Designing a minibinder for a universal stress protein

Our target was a universal stress protein from the Pseudonocardiaceae, or possibly one domain of it.

The target sequence: MTCFGIDTGTPSLGEADQLAHDLGDRLRLPPQAVVCTHLVRNDDAHVALSVWVPPGFDGLWNELTRFAESGTAGVASGTGRSGRPGLAAAAADAAVEHLSRTGGRAVLYPGSAGLTGTVRIGELLARSAIARVNAVGGEPPSADDLLDTHDRLRPEWRAGELVLAVTSIHSGLFAPVETPAPTPCRADHA

We began with this 64-residue minibinder: MDEYSDKLIKYIKAGDRDSAVKFLKKVKAENENFFELLAQDVSQKLTDNKDLKLLHDVVKEVNS

The site combined strands and loops. Helix 3 of the binder lay across target residues P11, S12, L13, L39, R41 and A45 to V47, and reached P180. Helix 4 met the target's N134 to V136, T167 and V177.

All structures and binding effects here were computed, not measured, and could be mistaken. In each round, a script altered the best design so far, which I'll call the baseline.

Round 1. We started with N33→F in helix 3, where the binder's asparagine rested against target P11 and S12. Compared with the baseline, it produced much looser predicted binding. No reliable pose emerged, so there were no new contacts to inspect. Perhaps a purely hydrophobic side chain was a poor partner for a loop offering a serine hydroxyl and backbone polar groups.

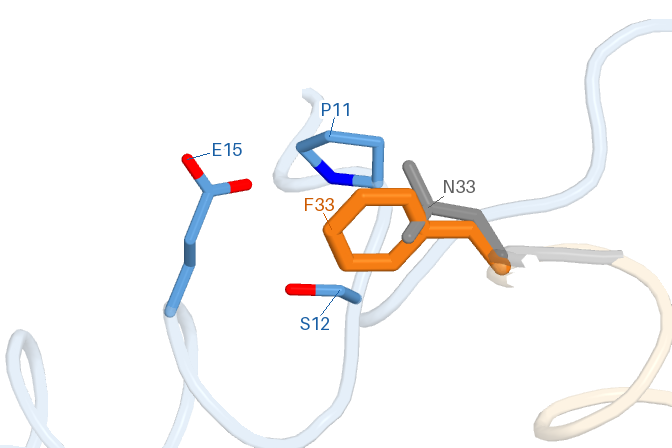
N33→F laid onto the earlier pose near target P11, S12 and E15, with the old side chain gray, the new one orange and target residues blue. Dashes in these pictures mark polar contacts in a single prediction; the description keeps to bonds found in a majority of the models.

Round 2. The binder was altered by E36→W and K53→R. The glutamate had touched target P180, and the lysine, in helix 4, target V136. The modelled grip was thereby greatly loosened, and the binder could not be placed with confidence. A bulky tryptophan may have crowded the loop around P180, but I couldn't separate that from the arginine's effect.

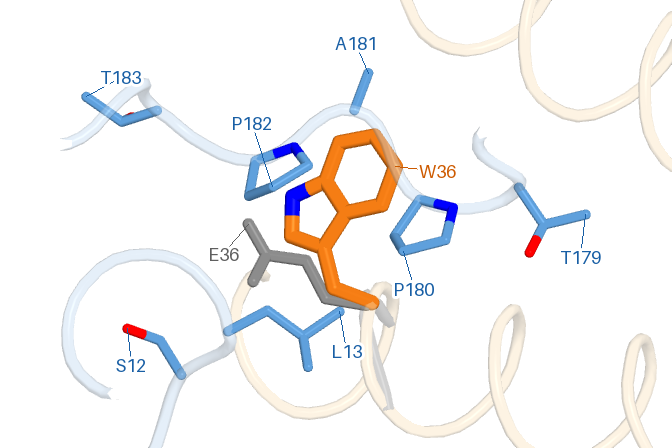
E36→W laid onto the earlier pose, near target S12, L13 and T179 to T183.

Round 3. Next came F35→Y, at a helix 3 position with no steady target contact. Its predicted effect on binding, judged against the baseline, was an improvement, and we carried it forward. The tyrosine packed against target P180, as did the binder's A39, while the binder's M1 reached target A45 and its E36 reached target A181. Aromatic rings sit well against proline, and the added hydroxyl may have favored a ring position nearer that loop.

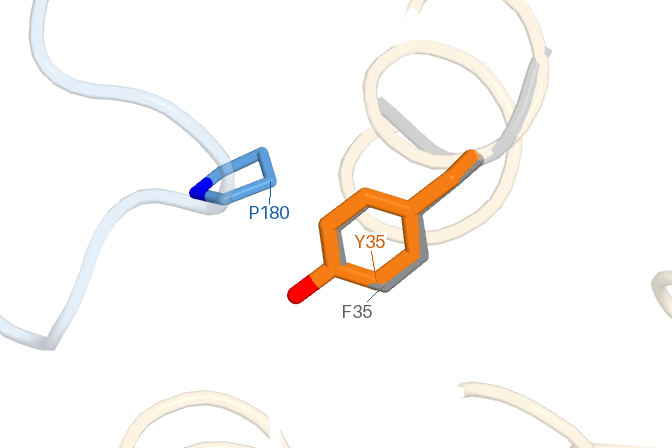
F35→Y beside target P180.

Round 4. For L52→M, in helix 4, the original leucine lay against target V136. The predicted binding call was essentially unchanged, so the baseline stayed. Methionine kept that contact, although the binder's M1 lost target A45 and its E36 lost target A181. One flexible hydrophobic side chain apparently covered the valine about as well as another.

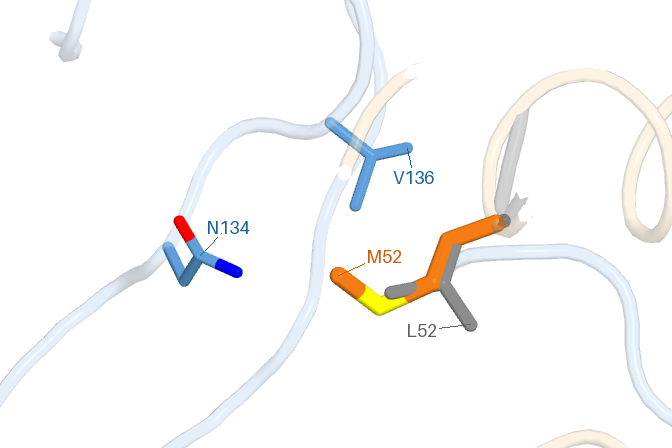
L52→M with target N134 and V136.

Round 5. We then paired Q44→R with L52→K. The binder's glutamine hydrogen-bonded to target R41 and E156, and its leucine touched target V136. The computed outcome, with the baseline as the point of comparison, was a large loss, and no dependable pose was found. Either change could have been responsible: one put a positive charge near the target's arginine, and the other put a charge on a hydrophobic contact.

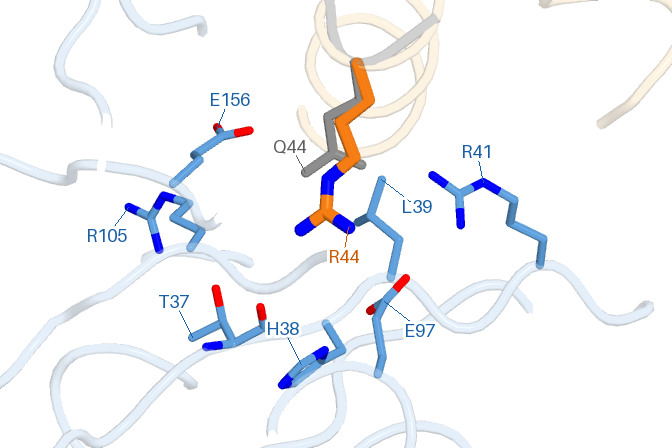
Q44→R laid onto the earlier pose, with target residues including L39, R41, R105 and E156.

Round 6. This round combined D41→E and K45→Y. The binder's aspartate packed against target L39 and R41 and formed a salt bridge with that arginine, while the binder's lysine sat near the same positive charge. The pair produced far looser predicted binding than the baseline. Glutamate kept the packing and the bridge, tyrosine found no steady partner, and the binder's M1 lost target A45. Removing a like-charge neighbor sounds helpful, and these contacts did little to explain so large a drop.

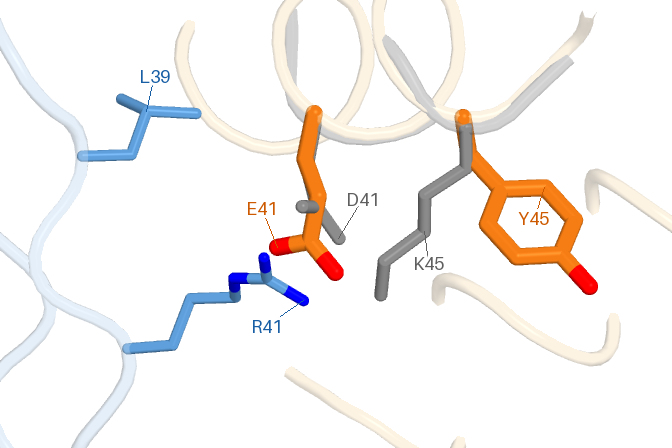
D41→E and K45→Y with target L39 and R41.

Round 7. The binder was next altered by E32→K and Q40→L. The glutamate had no steady target contact; the glutamine touched target L13 and L39 and hydrogen-bonded to target E156. The predicted grip was tightened, and both changes joined the baseline. Leucine packed against target L13 and R105, while the lysine stayed clear of the target. The binder's L37 picked up target V47 and released L13, and its Y35 left target P180. Hydrophobic packing may have outweighed the lost hydrogen bond, but the charge reversal could also have contributed.

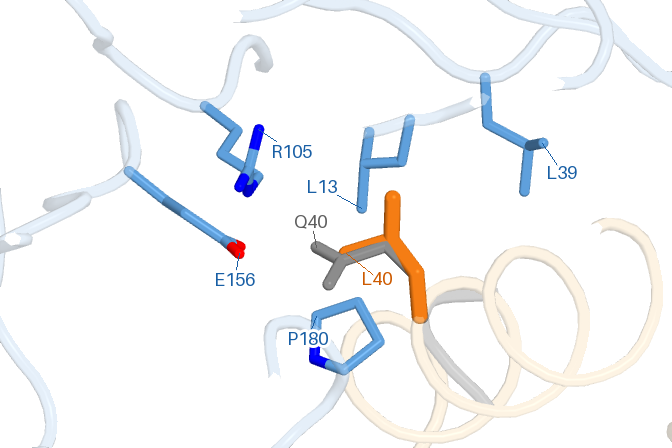
Q40→L among target L13, L39, R105, E156 and P180.

Round 8. With N33→L we returned to the asparagine that lay against target P11 and S12. The modelled effect, judged against the baseline, was a sharp reduction in binding, with no trustworthy pose. Leucine is close to asparagine in size and shape, so the loss of polarity looked a likelier explanation than bulk.

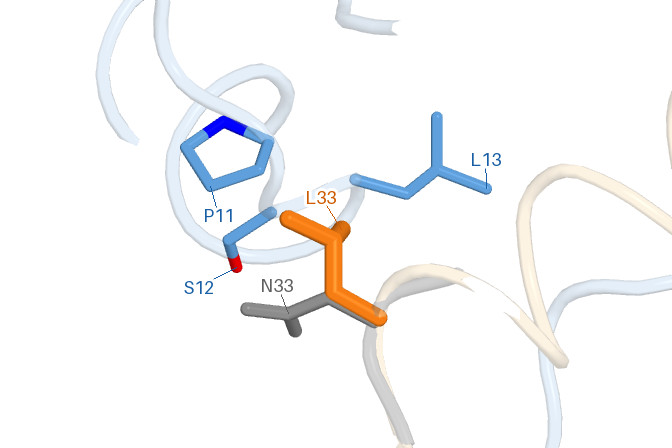
N33→L laid onto the earlier pose beside target P11, S12 and L13.

Round 9. The change L37→M involved a binder leucine nestled among target L39, A45, H46 and V47. Relative to the baseline, predicted binding came out about the same, and we kept leucine. Methionine held all those contacts and also reached target P11. This largely hydrophobic patch seemed to accept a longer side chain without rewarding the extra reach.

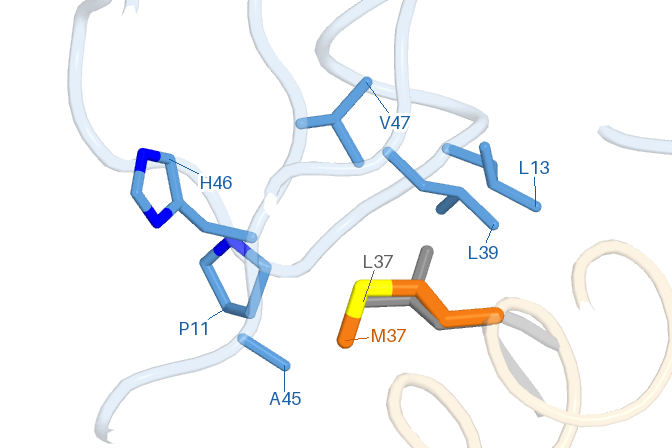
L37→M among target P11, L13, L39, A45, H46 and V47.

Round 10. Then came N33→H, again replacing the binder's contact with target P11 and S12. Against the baseline, the computed outcome was a wash, and asparagine stayed. Histidine touched the same residues, though the binder's A39 lost target P180. Like asparagine, histidine can donate and accept hydrogen bonds. Its ring was tolerated where phenylalanine's was not, which again suggested that polarity mattered.

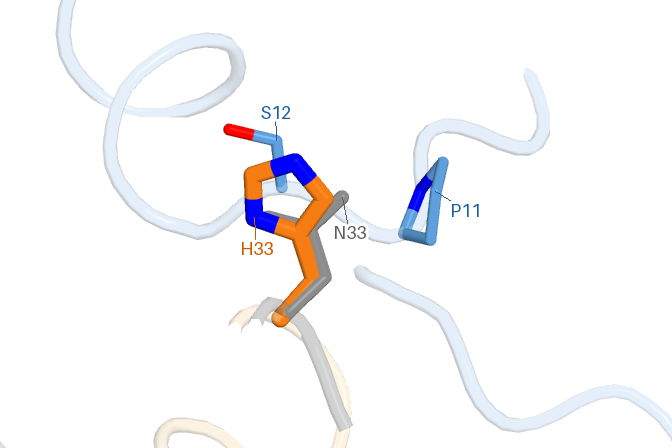
N33→H beside target P11 and S12.

Round 11. We tried L37→Y with L52→I, replacing the leucine on target L39 and A45 to V47 and the leucine on target V136. Together they produced predicted binding roughly equivalent to the baseline, which stood. Tyrosine kept target L39, A45 and H46, gave up V47, and hydrogen-bonded to the backbone of target V40. Isoleucine still covered V136. Elsewhere, the binder's F34 gained target A45 and its S43 gained target T179, while its D41 stopped packing against target R41. These gains and losses may simply have balanced.

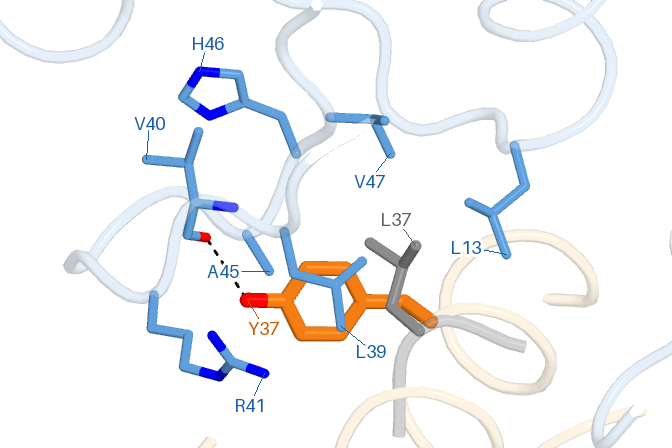
L37→Y with target residues including L39, V40, A45, H46 and V47.

Round 12. Here the binder was altered by N33→M and L37→Y, at its contacts with target P11 and S12 and with the patch around target L39. Its modelled grip was greatly loosened, leaving no credible pose. Since the tyrosine had been tolerated in round 11, suspicion fell on methionine, another nonpolar replacement for the asparagine. The combination itself could also have been at fault.

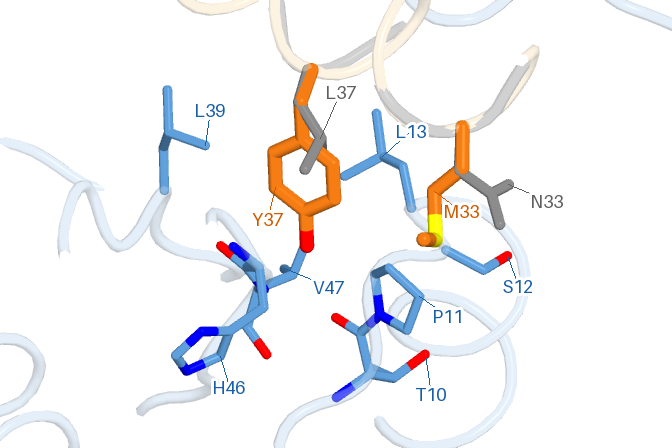
L37→Y and N33→M laid onto the earlier pose near target P11, S12, L13, L39, H46 and V47.

Round 13. With L37→R, we again replaced the leucine touching target L39, A45, H46 and V47. The predicted effect on binding was a steep reduction from the baseline, and the binder's position became uncertain. Tyrosine had fitted here, so size alone was an unlikely cause. More probably, a positive charge was costly on a hydrophobic patch close to target R41.

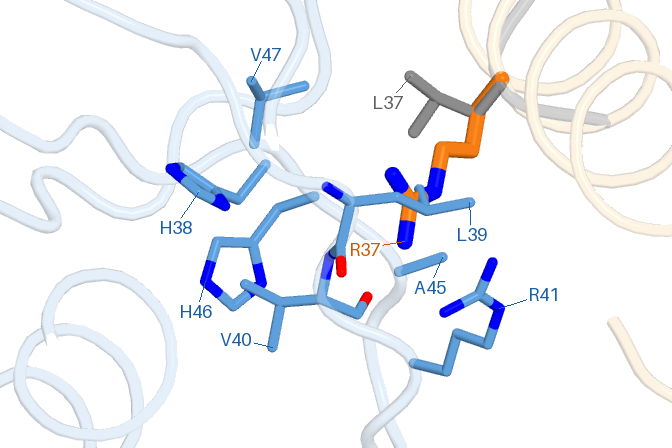
L37→R laid onto the earlier pose among target H38 to R41 and A45 to V47.

Round 14. For E36→V, the binder's glutamate only brushed target L13, P180 and P182. The predicted call was much weaker binding than the baseline. The binder adopted a different pose, with valine against target L39. The old, slight contacts didn't explain this. Valine is a poorer helix former and lacks the charge, and either might have mattered, as might a hydrophobic side chain inviting another placement.

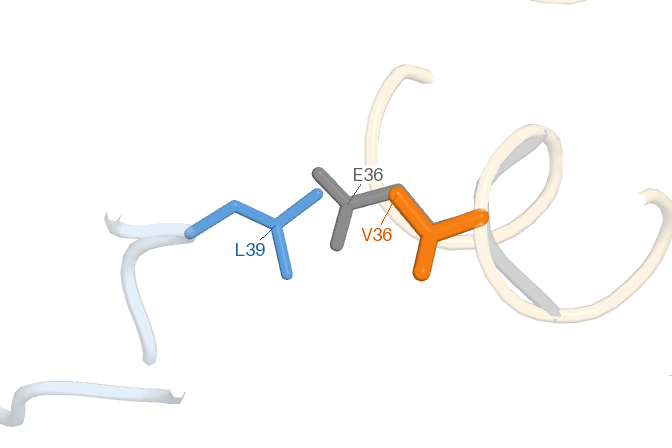
E36→V near target L39, with the old binder laid onto the new pose.

Round 15. We moved to K10→R in helix 1 and R17→F in helix 2, where neither original residue had a steady target contact. The computed binding outcome was a wash, and the baseline remained. Neither replacement engaged the target, presumably because both positions lay away from the interface.

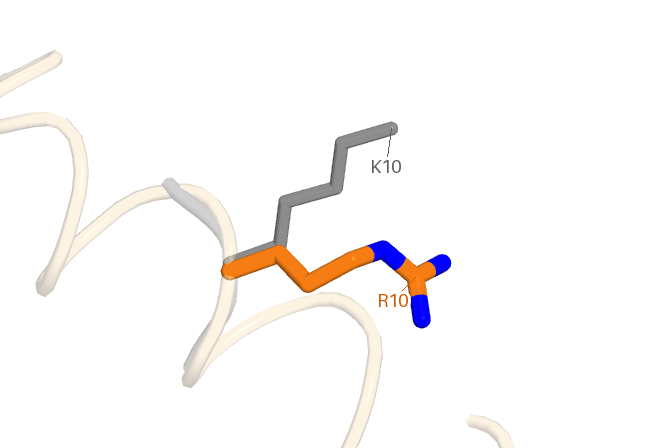
K10→R, with no target residue close enough to be drawn.

Round 16. The change V59→L concerned a helix 4 valine resting against target E178. It produced predicted binding equivalent to the baseline and was not kept. Leucine touched the same glutamate, while the binder's M1 lost a contact with target R41. Extra hydrophobic bulk apparently had little to offer beside this charged loop residue.

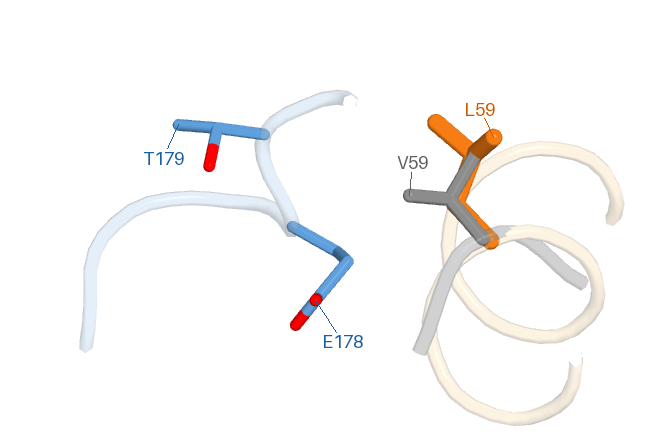
V59→L beside target E178 and T179.

Round 17. The binder was altered by H56→N. Its histidine packed against target T167, V177 and E178 and hydrogen-bonded to the E178 backbone. The modelled grip stayed about as it was, and we retained histidine. Asparagine preserved the hydrogen bond and the V177 contact but gave up the other packing, and the binder's K53 lost target V136. The backbone bond may have mattered more than the ring's extra surface.

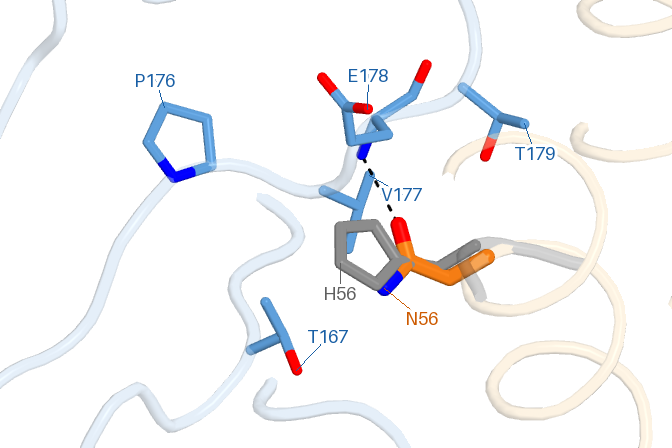
H56→N with target T167 and P176 to T179.

The best design overall was the one from round 7, carrying E32→K, F35→Y and Q40→L. It had a confidently modelled interface and was predicted to bind far better than the starting design.

Its sequence: MDEYSDKLIKYIKAGDRDSAVKFLKKVKAENKNFYELLALDVSQKLTDNKDLKLLHDVVKEVNS

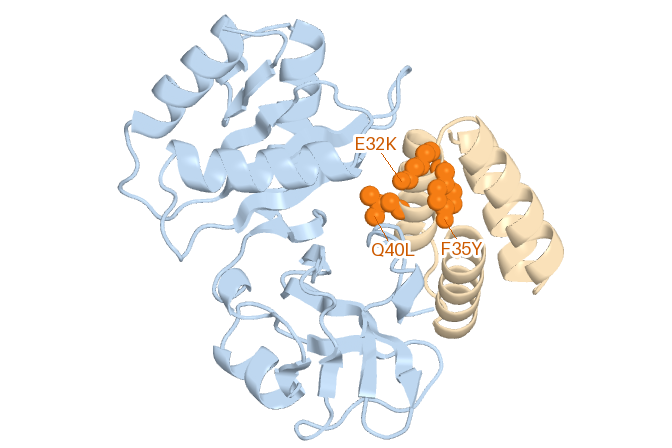
The final complex, with the target pale blue, the binder pale orange and the side chains that differ from the start as orange spheres.

So what did this target want? In helix 3, the predictions favored a polar side chain at binder position 33, asparagine or histidine, against target P11 and S12. Position 37 needed an uncharged, largely hydrophobic residue on the patch around target L39 and A45 to V47. Leucine at 40, against target L13 and R105, was favored together with lysine at 32. Tyrosine at 35 was favored too, although its P180 contact did not last. The binder's D41 supplied a salt bridge to target R41, and its E36 was best left alone despite making little contact.

In helix 4, the predictions were content with leucine, methionine or isoleucine at binder position 52, against target V136. At 56, histidine or asparagine could hydrogen-bond to the backbone of target E178, and at 59, valine or leucine could rest against that residue.

The predictions argued against nonpolar residues at binder position 33, valine at 36 and arginine at 37. They also disfavored E36→W with K53→R, Q44→R with L52→K, and D41→E with K45→Y, though only as pairs. Above all, they favored matching polarity to each part of the site, since an added contact did not by itself bring tighter predicted binding.